The target is a ferritin-like domain-containing protein from the Terrabacteria group.

Target sequence: FSTLKEFSENSQLKEVPGDYNVTIEDQLARVVEVFRYLAALFQKGFDVSDEEGDSVTNDIFNVAKANIEKHIWMLQAELGQAPKL

Starting minibinder sequence: SKAAKMIKDLLKEAFKQIKKVGNVKALKIMLEIAEEMAEKADFSPEERREIDEILREMREFVREREREEERNQ

The two are predicted to dock like this:
Amino acid sequence: FSTLKEFSENSQLKEVPGDYNVTIEDQLARVVEVFRYLAALFQKGFDVSDEEGDSVTNDIFNVAKANIEKHIWMLQAELGQAPKL
Amino acid sequence: SKAAKMIKDLLKEAFKQIKKVGNVKALKIMLEIAEEMAEKADFSPEERREIDEILREMREFVREREREEERNQ
């Protein structure tokens, strides 16, 4: 079990072929997909820093993960229903 | 620490993936997150140099995409 293998498996995001027409909904869904992948990477950084007892780096990853998860939630609200602020 | 060294590699991967999507809002969100992480991290001088280069390149990329959006309006 290796972290490199895990990153490789999680990094298989595809580009759309050359005759590309997307709706705004498709584009937002792609952003959410990438942000979820990045949130998983930040979670791994959180886990490693926790194991090492590096509280400063742990907080950095925790804040980054929380920020990107907030944006995922906001983008999903746009895809599913009218946004409320 | 090992986790601190991961920040550089994760930011490289993050920008690689976000550039492929090509969405300016997503680029700006990731850039803001990356700049905050870099500000708080205790990098070695070599790591600091590498991170500063990554951020500079991404800022320019975002600026170019913003100009394109403005001109297309």
């Amino acid at each position: 079990f290796s972290t490199l293998k895990e990153f490789s498996e999680n990094s298989q995001l595809k580009e759309v072929p050359g005759d590309y027409n997307v709706t705004i909904e498709d584009q937002l869904a792609r952003v959410v997909e990438v942000f979820r992948y990045l949130a998983a990477l930040f979670q791994k950084g959180f886990d490693v820093s926790d194991e090492e007892g590096d509280s400063v780096t742990n907080d950095i990853f925790n804040v980054a993960k929380a920020n990107i998860e907030k944006h995922i939630w906001m983008l999903q609200a746009e895809l599913g229903q009218a946004p409320k602020l | 620490s090992k986790a601190a060294k991961m920040i550089k590699d994760l930011l490289k991967e993050a920008f690689k993936q976000i550039k492929k999507v090509g969405n300016v809002k997503a680029l700006k969100i990731m850039l803001e997150i990356a700049e905050e992480m870099a500000e708080k991290a205790d990098f070695s001088p070599e790591e600091r140099r590498e991170i500063d280069e990554i951020l500079r390149e991404m800022r320019e990329f975002v600026r170019e995409r913003e100009r394109e959006e403005e001109r297309n309006q």

Nothing was measured in the laboratory; every structure and outcome here is a computed prediction.

The A3V/L10Q/K20G/E36T mutant had far lower predicted affinity than its parent, the starting design. In the parent, binder Ala3 lay against target Val48, Ser49 and Thr57, Leu10 against target Leu41 and Phe61, and Glu36 hydrogen-bonded to target Asn67. The mutant could not be placed reliably on the target. A polar glutamine in a hydrophobic patch may have contributed, but the changes were not separated.

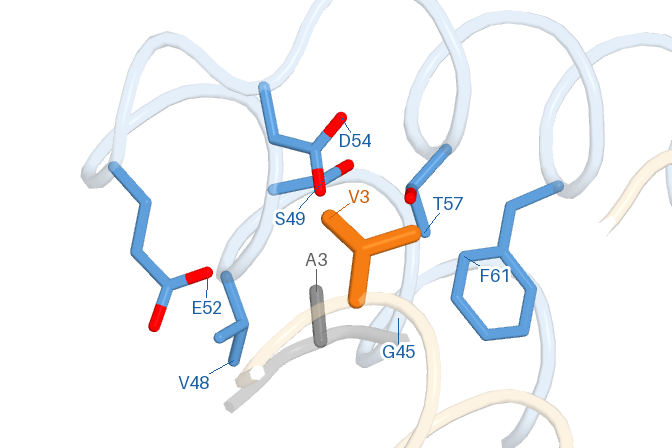
A3V is overlaid on the parent's pose near target Val48, Ser49 and Thr57, with the old side chain gray, the new one orange and target residues blue. The close-ups each come from a single predicted structure, whose polar contacts are dashed; only those that persist from model to model count as bonds in the text.

With A34L, predicted binding was greatly reduced. Ala34, in the binder's second helix, had no consistent target partner, whereas leucine reached target Phe42. Meanwhile, the binder's N-terminus lost its hydrogen bonds to target Glu52 and Asp54, suggesting that the added bulk altered how the binder sat.

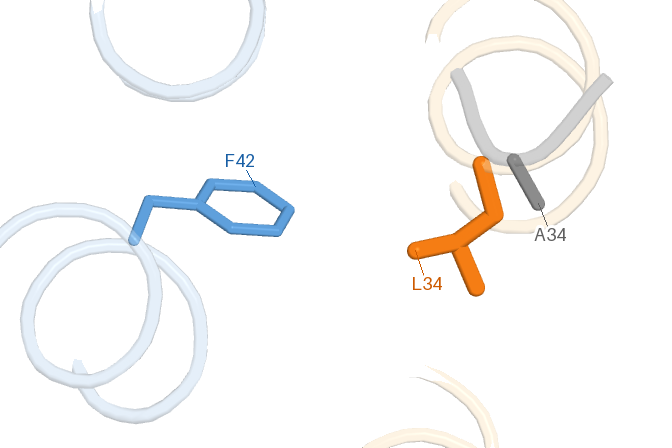
A34L is shown beside target Phe42.

N23P increased predicted affinity. Asn23, in the loop between the binder's first two helices, had hydrogen-bonded to target Gln27 and rested against Val31. Proline gave up that bond and packed against both residues, and its ring may also have stiffened the loop. This mutant became the parent.

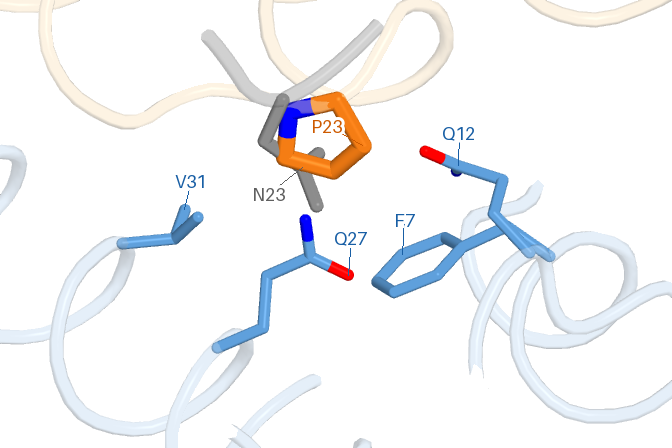
N23P is shown near target Gln27 and Val31, with the old binder overlaid on the new pose.

A34L, made in this new parent, left predicted binding essentially unchanged and was not kept. The binder shifted, leucine only grazed target Phe42, and binder Lys2 gained a salt bridge to target Glu52. The same N-terminal hydrogen bonds disappeared as before, so their loss alone could not explain the earlier penalty.

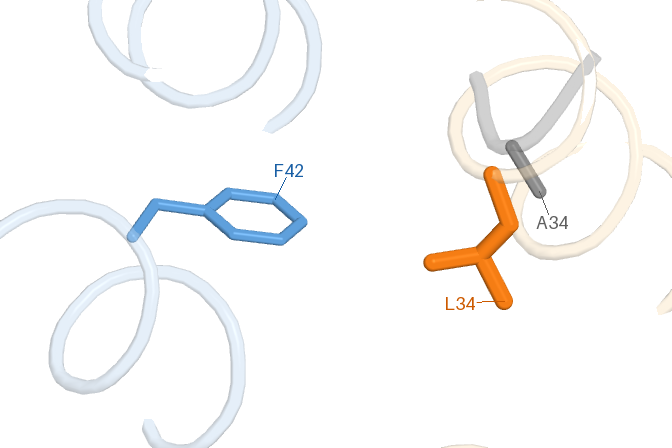
A34L is drawn with target Phe42.

A3S made little difference to predicted affinity. At the start of the binder's first helix, alanine had touched target Ser49 and Thr57 and made a backbone hydrogen bond to Glu52. Serine instead hydrogen-bonded to target Asp54 and Thr57, while binder Ser1 lost its bond to Asp54. The exchange appeared roughly even, and alanine stayed.

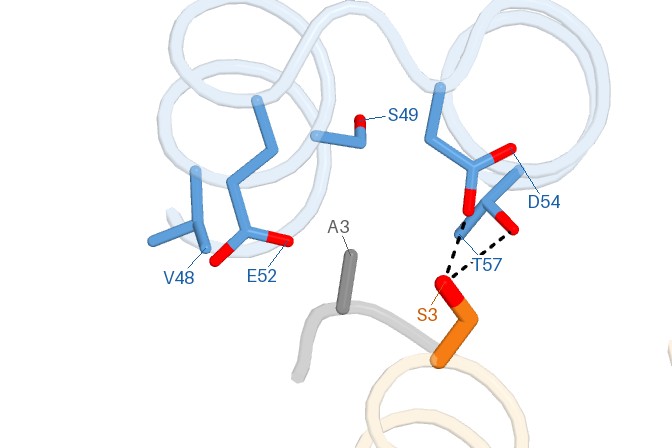
A3S is shown among target Ser49, Glu52, Asp54 and Thr57.

Predicted affinity decreased with I7M. Both side chains at this first-helix position lay against target Ile60 and Phe61, so the contacts did not explain the loss. The compact, branched isoleucine may have fitted that surface better than flexible methionine.

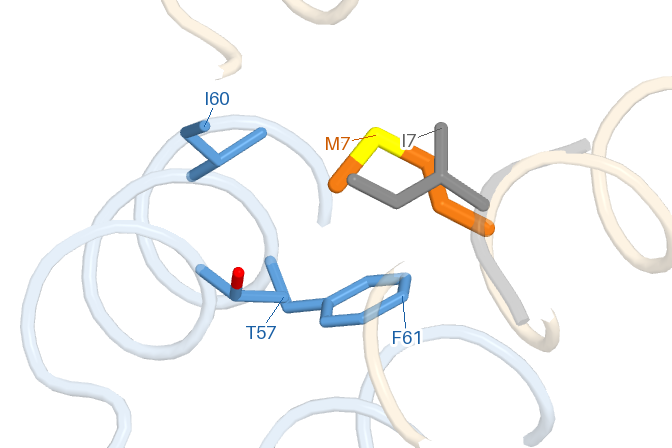
I7M is shown beside target Thr57, Ile60 and Phe61.

M6A reduced predicted binding. From the binder's first helix, Met6 had covered target Gly45 and Val48, whereas alanine only brushed target Phe61. Glycine leaves room on a helix surface, and a long side chain was probably needed to fill it.

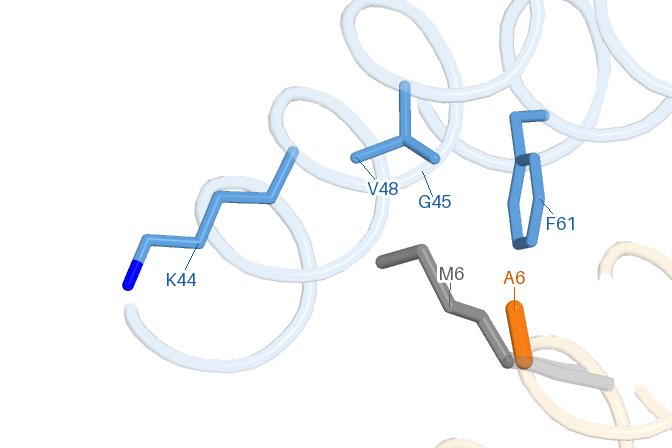
M6A is drawn with target Gly45, Val48 and Phe61.

For A3F/A4H/M30Y/M37D, predicted affinity decreased sharply, and no dependable binding arrangement emerged. Binder Met37 had occupied a hydrophobic patch formed by target Phe42, Ile60, Phe61 and Ala64. Burying aspartate there would be costly, although the three new rings could also have crowded the interface.

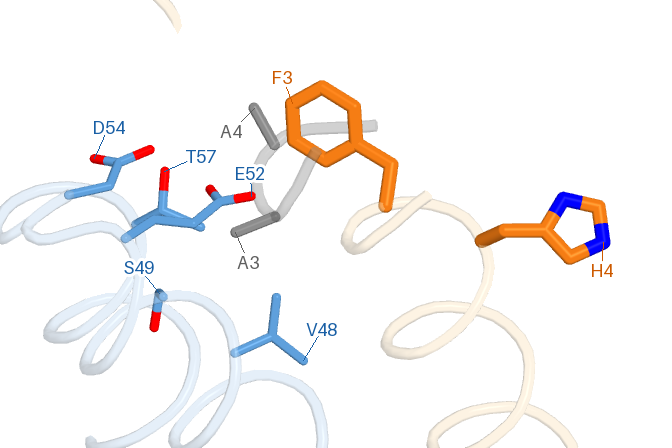
A3F and A4H are overlaid on the parent's pose near target Ser49, Asp54 and Thr57.

E13D strongly reduced predicted binding. Glu13, in the binder's first helix, had both hydrogen-bonded to target Tyr37 and packed against it. Aspartate, one methylene shorter, kept the bond but lost the packing. Because the charge was the same, side-chain length appeared to matter.

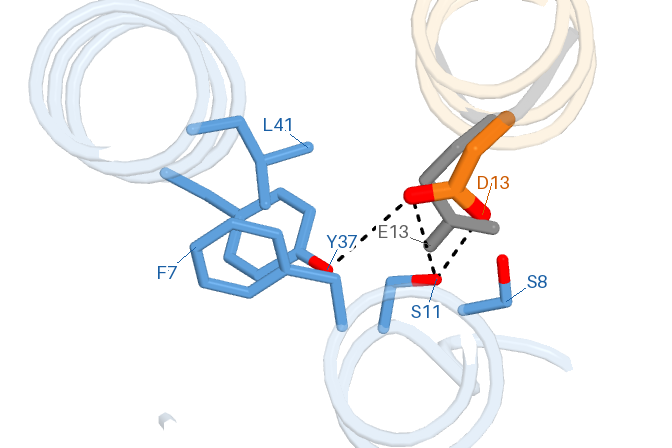
E13D is shown near target Tyr37 and Leu41, with the old binder overlaid on the new pose.

The M6N/I7T/E13D/E69D mutant showed a large decrease in predicted affinity. Binder positions 6, 7 and 13 had rested on target residues including Val48, Phe61 and Tyr37, but their smaller, polar replacements only skimmed the surface. Binder position 69 had no stable contact in either form. E13D was already very damaging alone, so the share of the others was unclear.

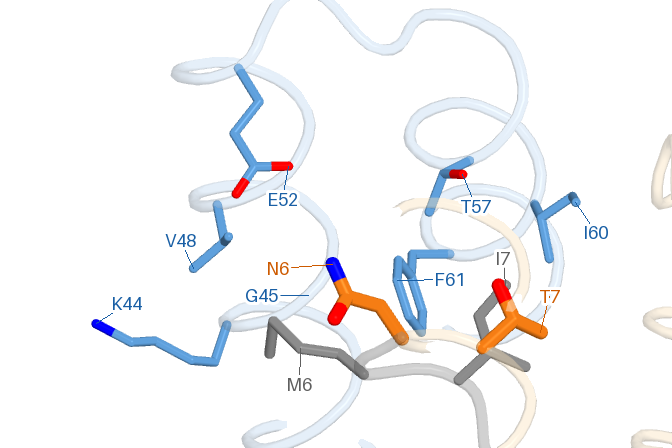
M6N and I7T are shown near target Val48, Ile60 and Phe61.

With I29V, predicted affinity fell steeply. Ile29, in the binder's second helix, lay against target Phe35 and His71, and valine retained both partners. The contacts therefore offered no clear explanation, though removing one carbon may have loosened a close fit against the two rings.

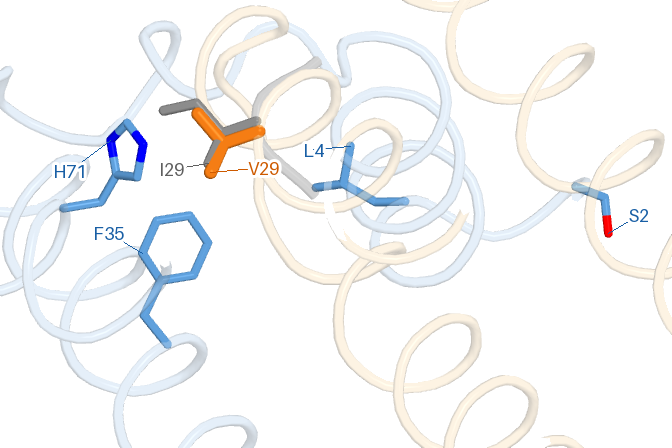
I29V is drawn with target Phe35 and His71.

Predicted binding was much reduced by K2H/A3L/E13M/I33L. Binder His2 hydrogen-bonded to target Glu52, but Leu3 lacked alanine's backbone bond to that residue. Binder Met13 traded target Tyr37 for Leu41, and Leu33 kept target Phe42, Ala64 and Asn67 while losing Ile68. The lost Tyr37 packing echoed E13D, but no single change could be blamed.

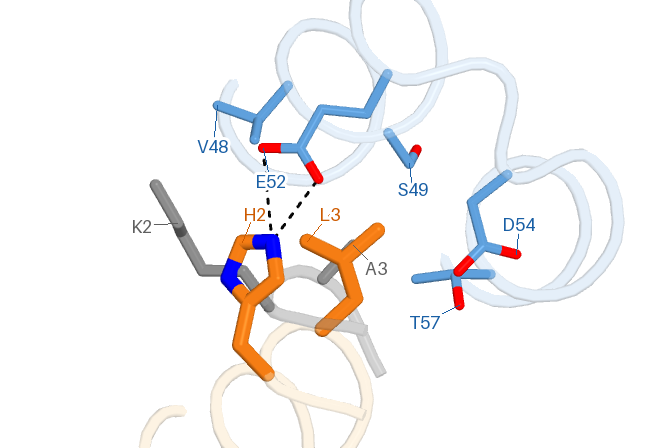
A3L and K2H are shown near target Ser49, Glu52, Asp54 and Thr57.

I29A greatly decreased predicted affinity. Alanine still touched target His71 but no longer reached Phe35, and the binder's N-terminal hydrogen bonds were lost. Together with I29V, this suggested that the site needed the full hydrophobic bulk of isoleucine.

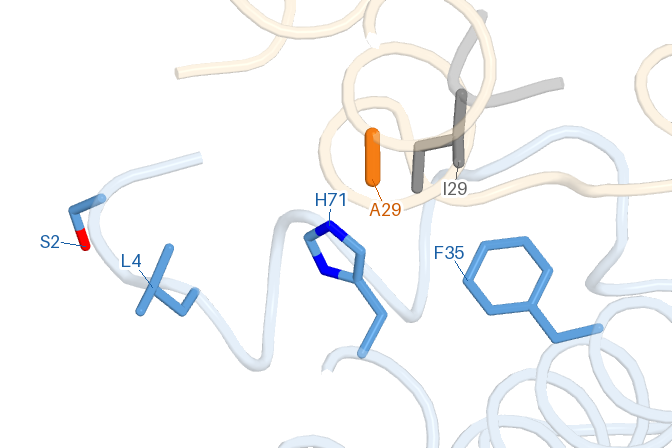
I29A is shown beside target Phe35 and His71.

In the I29Q/E32A/A41E/E69D mutant, predicted binding was severely reduced. Binder Gln29 kept target His71 and lost Phe35, as alanine had. Binder position 41 remained marginal near target Ile60, and positions 32 and 69 had no lasting contacts. The other substitutions at 29 made glutamine a likely contributor, although it was not tested alone.

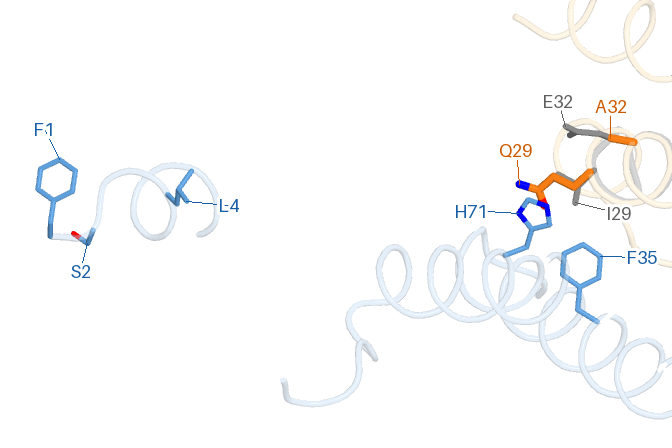
I29Q and E32A are drawn with target Phe1, Phe35 and His71.

E32V lowered predicted affinity. Neither side chain at this second-helix position held a consistent target contact. Elsewhere, the binder gained some packing but lost its hydrogen bonds to target Glu52 and Asp54. The cause may have been indirect, since valine favors helices less than glutamate does.

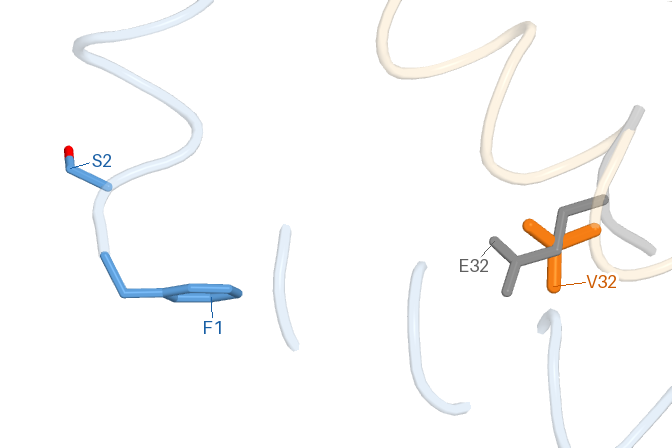
E32V is shown with target Phe1 and Ser2.

M37R caused a large decrease in predicted affinity, and the binder could no longer be positioned with confidence. Methionine had reached from the second helix to target Phe42, Ile60, Phe61 and Ala64. This single change supported the inference, also consistent with the aspartate-containing mutant, that the patch tolerated charge poorly.

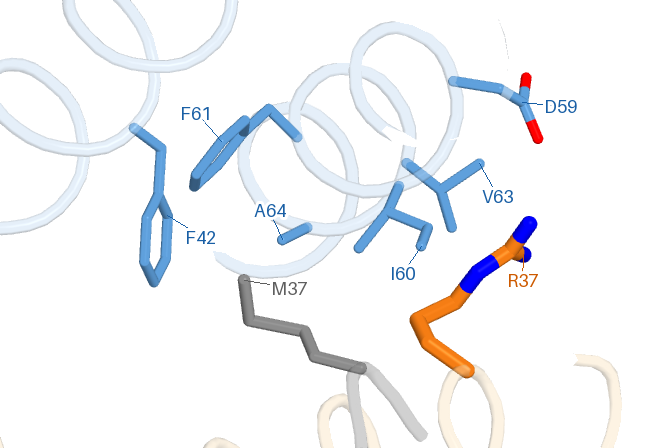
M37R is overlaid on the parent's pose among target Phe42, Ile60, Phe61 and Ala64.

With A4V/L10I/D42P/E69Y, predicted binding was improved. Binder Val4 packed against target Thr57, which alanine had only grazed, and Ile10 added target Phe42 to leucine's partners, Leu41 and Phe61. Pro42, in a binder loop, came lightly against target Val56, Thr57 and Ile60, while Tyr69 in the third helix had no stable contact. Fuller packing was a plausible reason, but no change was isolated. All four were carried forward in the new parent.

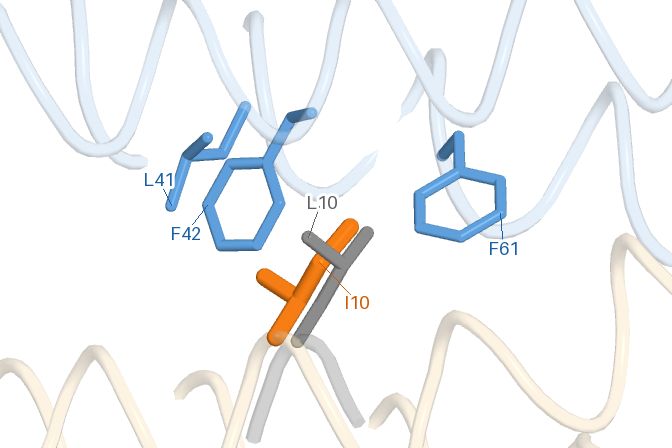
L10I is shown beside target Leu41, Phe42 and Phe61.

K2R/Q17N/E36S/M37L decreased predicted affinity relative to that parent. Binder Arg2 replaced a backbone hydrogen bond to target Glu52 with a salt bridge, and Asn17 kept the contact with target Tyr37. Binder Ser36 lost a faint contact with target Asn67, and Leu37 no longer reached target Ala64. Leucine's shorter reach may have mattered, though the effects could not be separated.

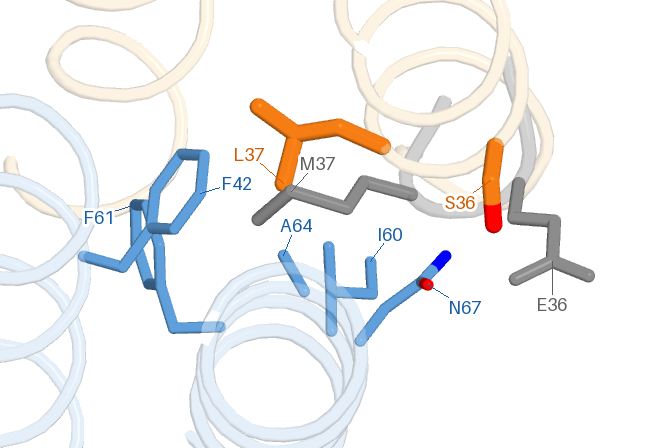
M37L and E36S are drawn with target Phe42, Phe61, Ala64 and Asn67.

Predicted binding was reduced with I7W. Tryptophan met the same target residues as isoleucine, Thr57, Ile60 and Phe61, but binder Ser1 and Lys2 lost their hold on target Asp54, Val48 and Glu52. The large ring may have displaced the helix end, and new contacts from binder Met6 and Met30 apparently did not compensate.

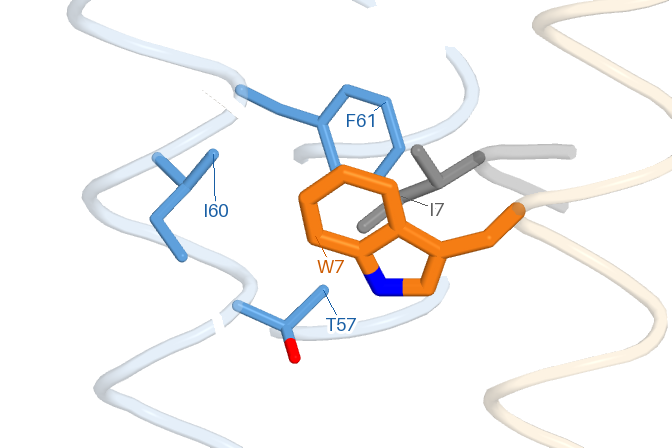
I7W is shown beside target Thr57, Ile60 and Phe61.

The best design overall carried A4V/L10I/N23P/D42P/E69Y. Its predicted binding was greatly improved over the start, and its interface was modelled with confidence.

Final sequence: SKAVKMIKDILKEAFKQIKKVGPVKALKIMLEIAEEMAEKAPFSPEERREIDEILREMREFVREREREYERNQ

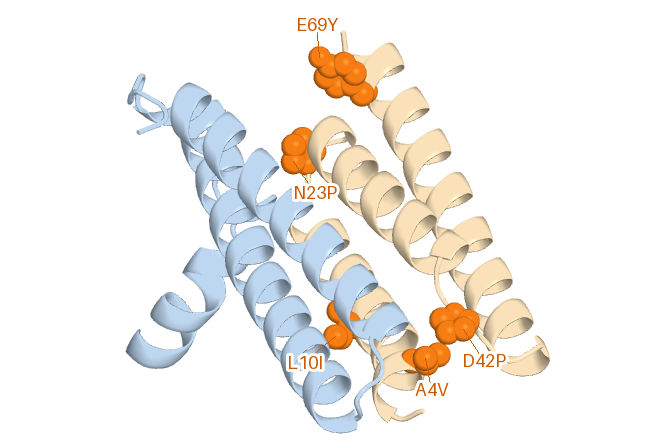
The whole final complex is shown with the target pale blue, the binder pale orange and the side chains that differ from the start as orange spheres.

Against this target, the predictions favored closely fitted hydrophobic side chains on two binder helices. Ile7, Ile10, Ile33 and Met37 of the binder covered the target patch around Phe42, Ile60, Phe61 and Ala64. Binder Met6 supplied a long side chain over target Gly45 and Val48, and binder Ile29 supplied bulk against target Phe35 and His71. At binder position 13, glutamate was favored, apparently because it could both hydrogen-bond to target Tyr37 and lie against it.

At the edges, the predictions favored binder Pro23 beside target Gln27 and Val31, and accepted either alanine or serine at binder position 3. The binder's Val4, Ile10, Pro42 and Tyr69 were supported only as a group. The binder changes they disfavored were charge at 37, shorter side chains at 6, 13 or 29, methionine or tryptophan at 7, and valine at 32, while leucine at 34 was neutral at best. Even a conservative change that removed a single carbon could carry a large predicted cost.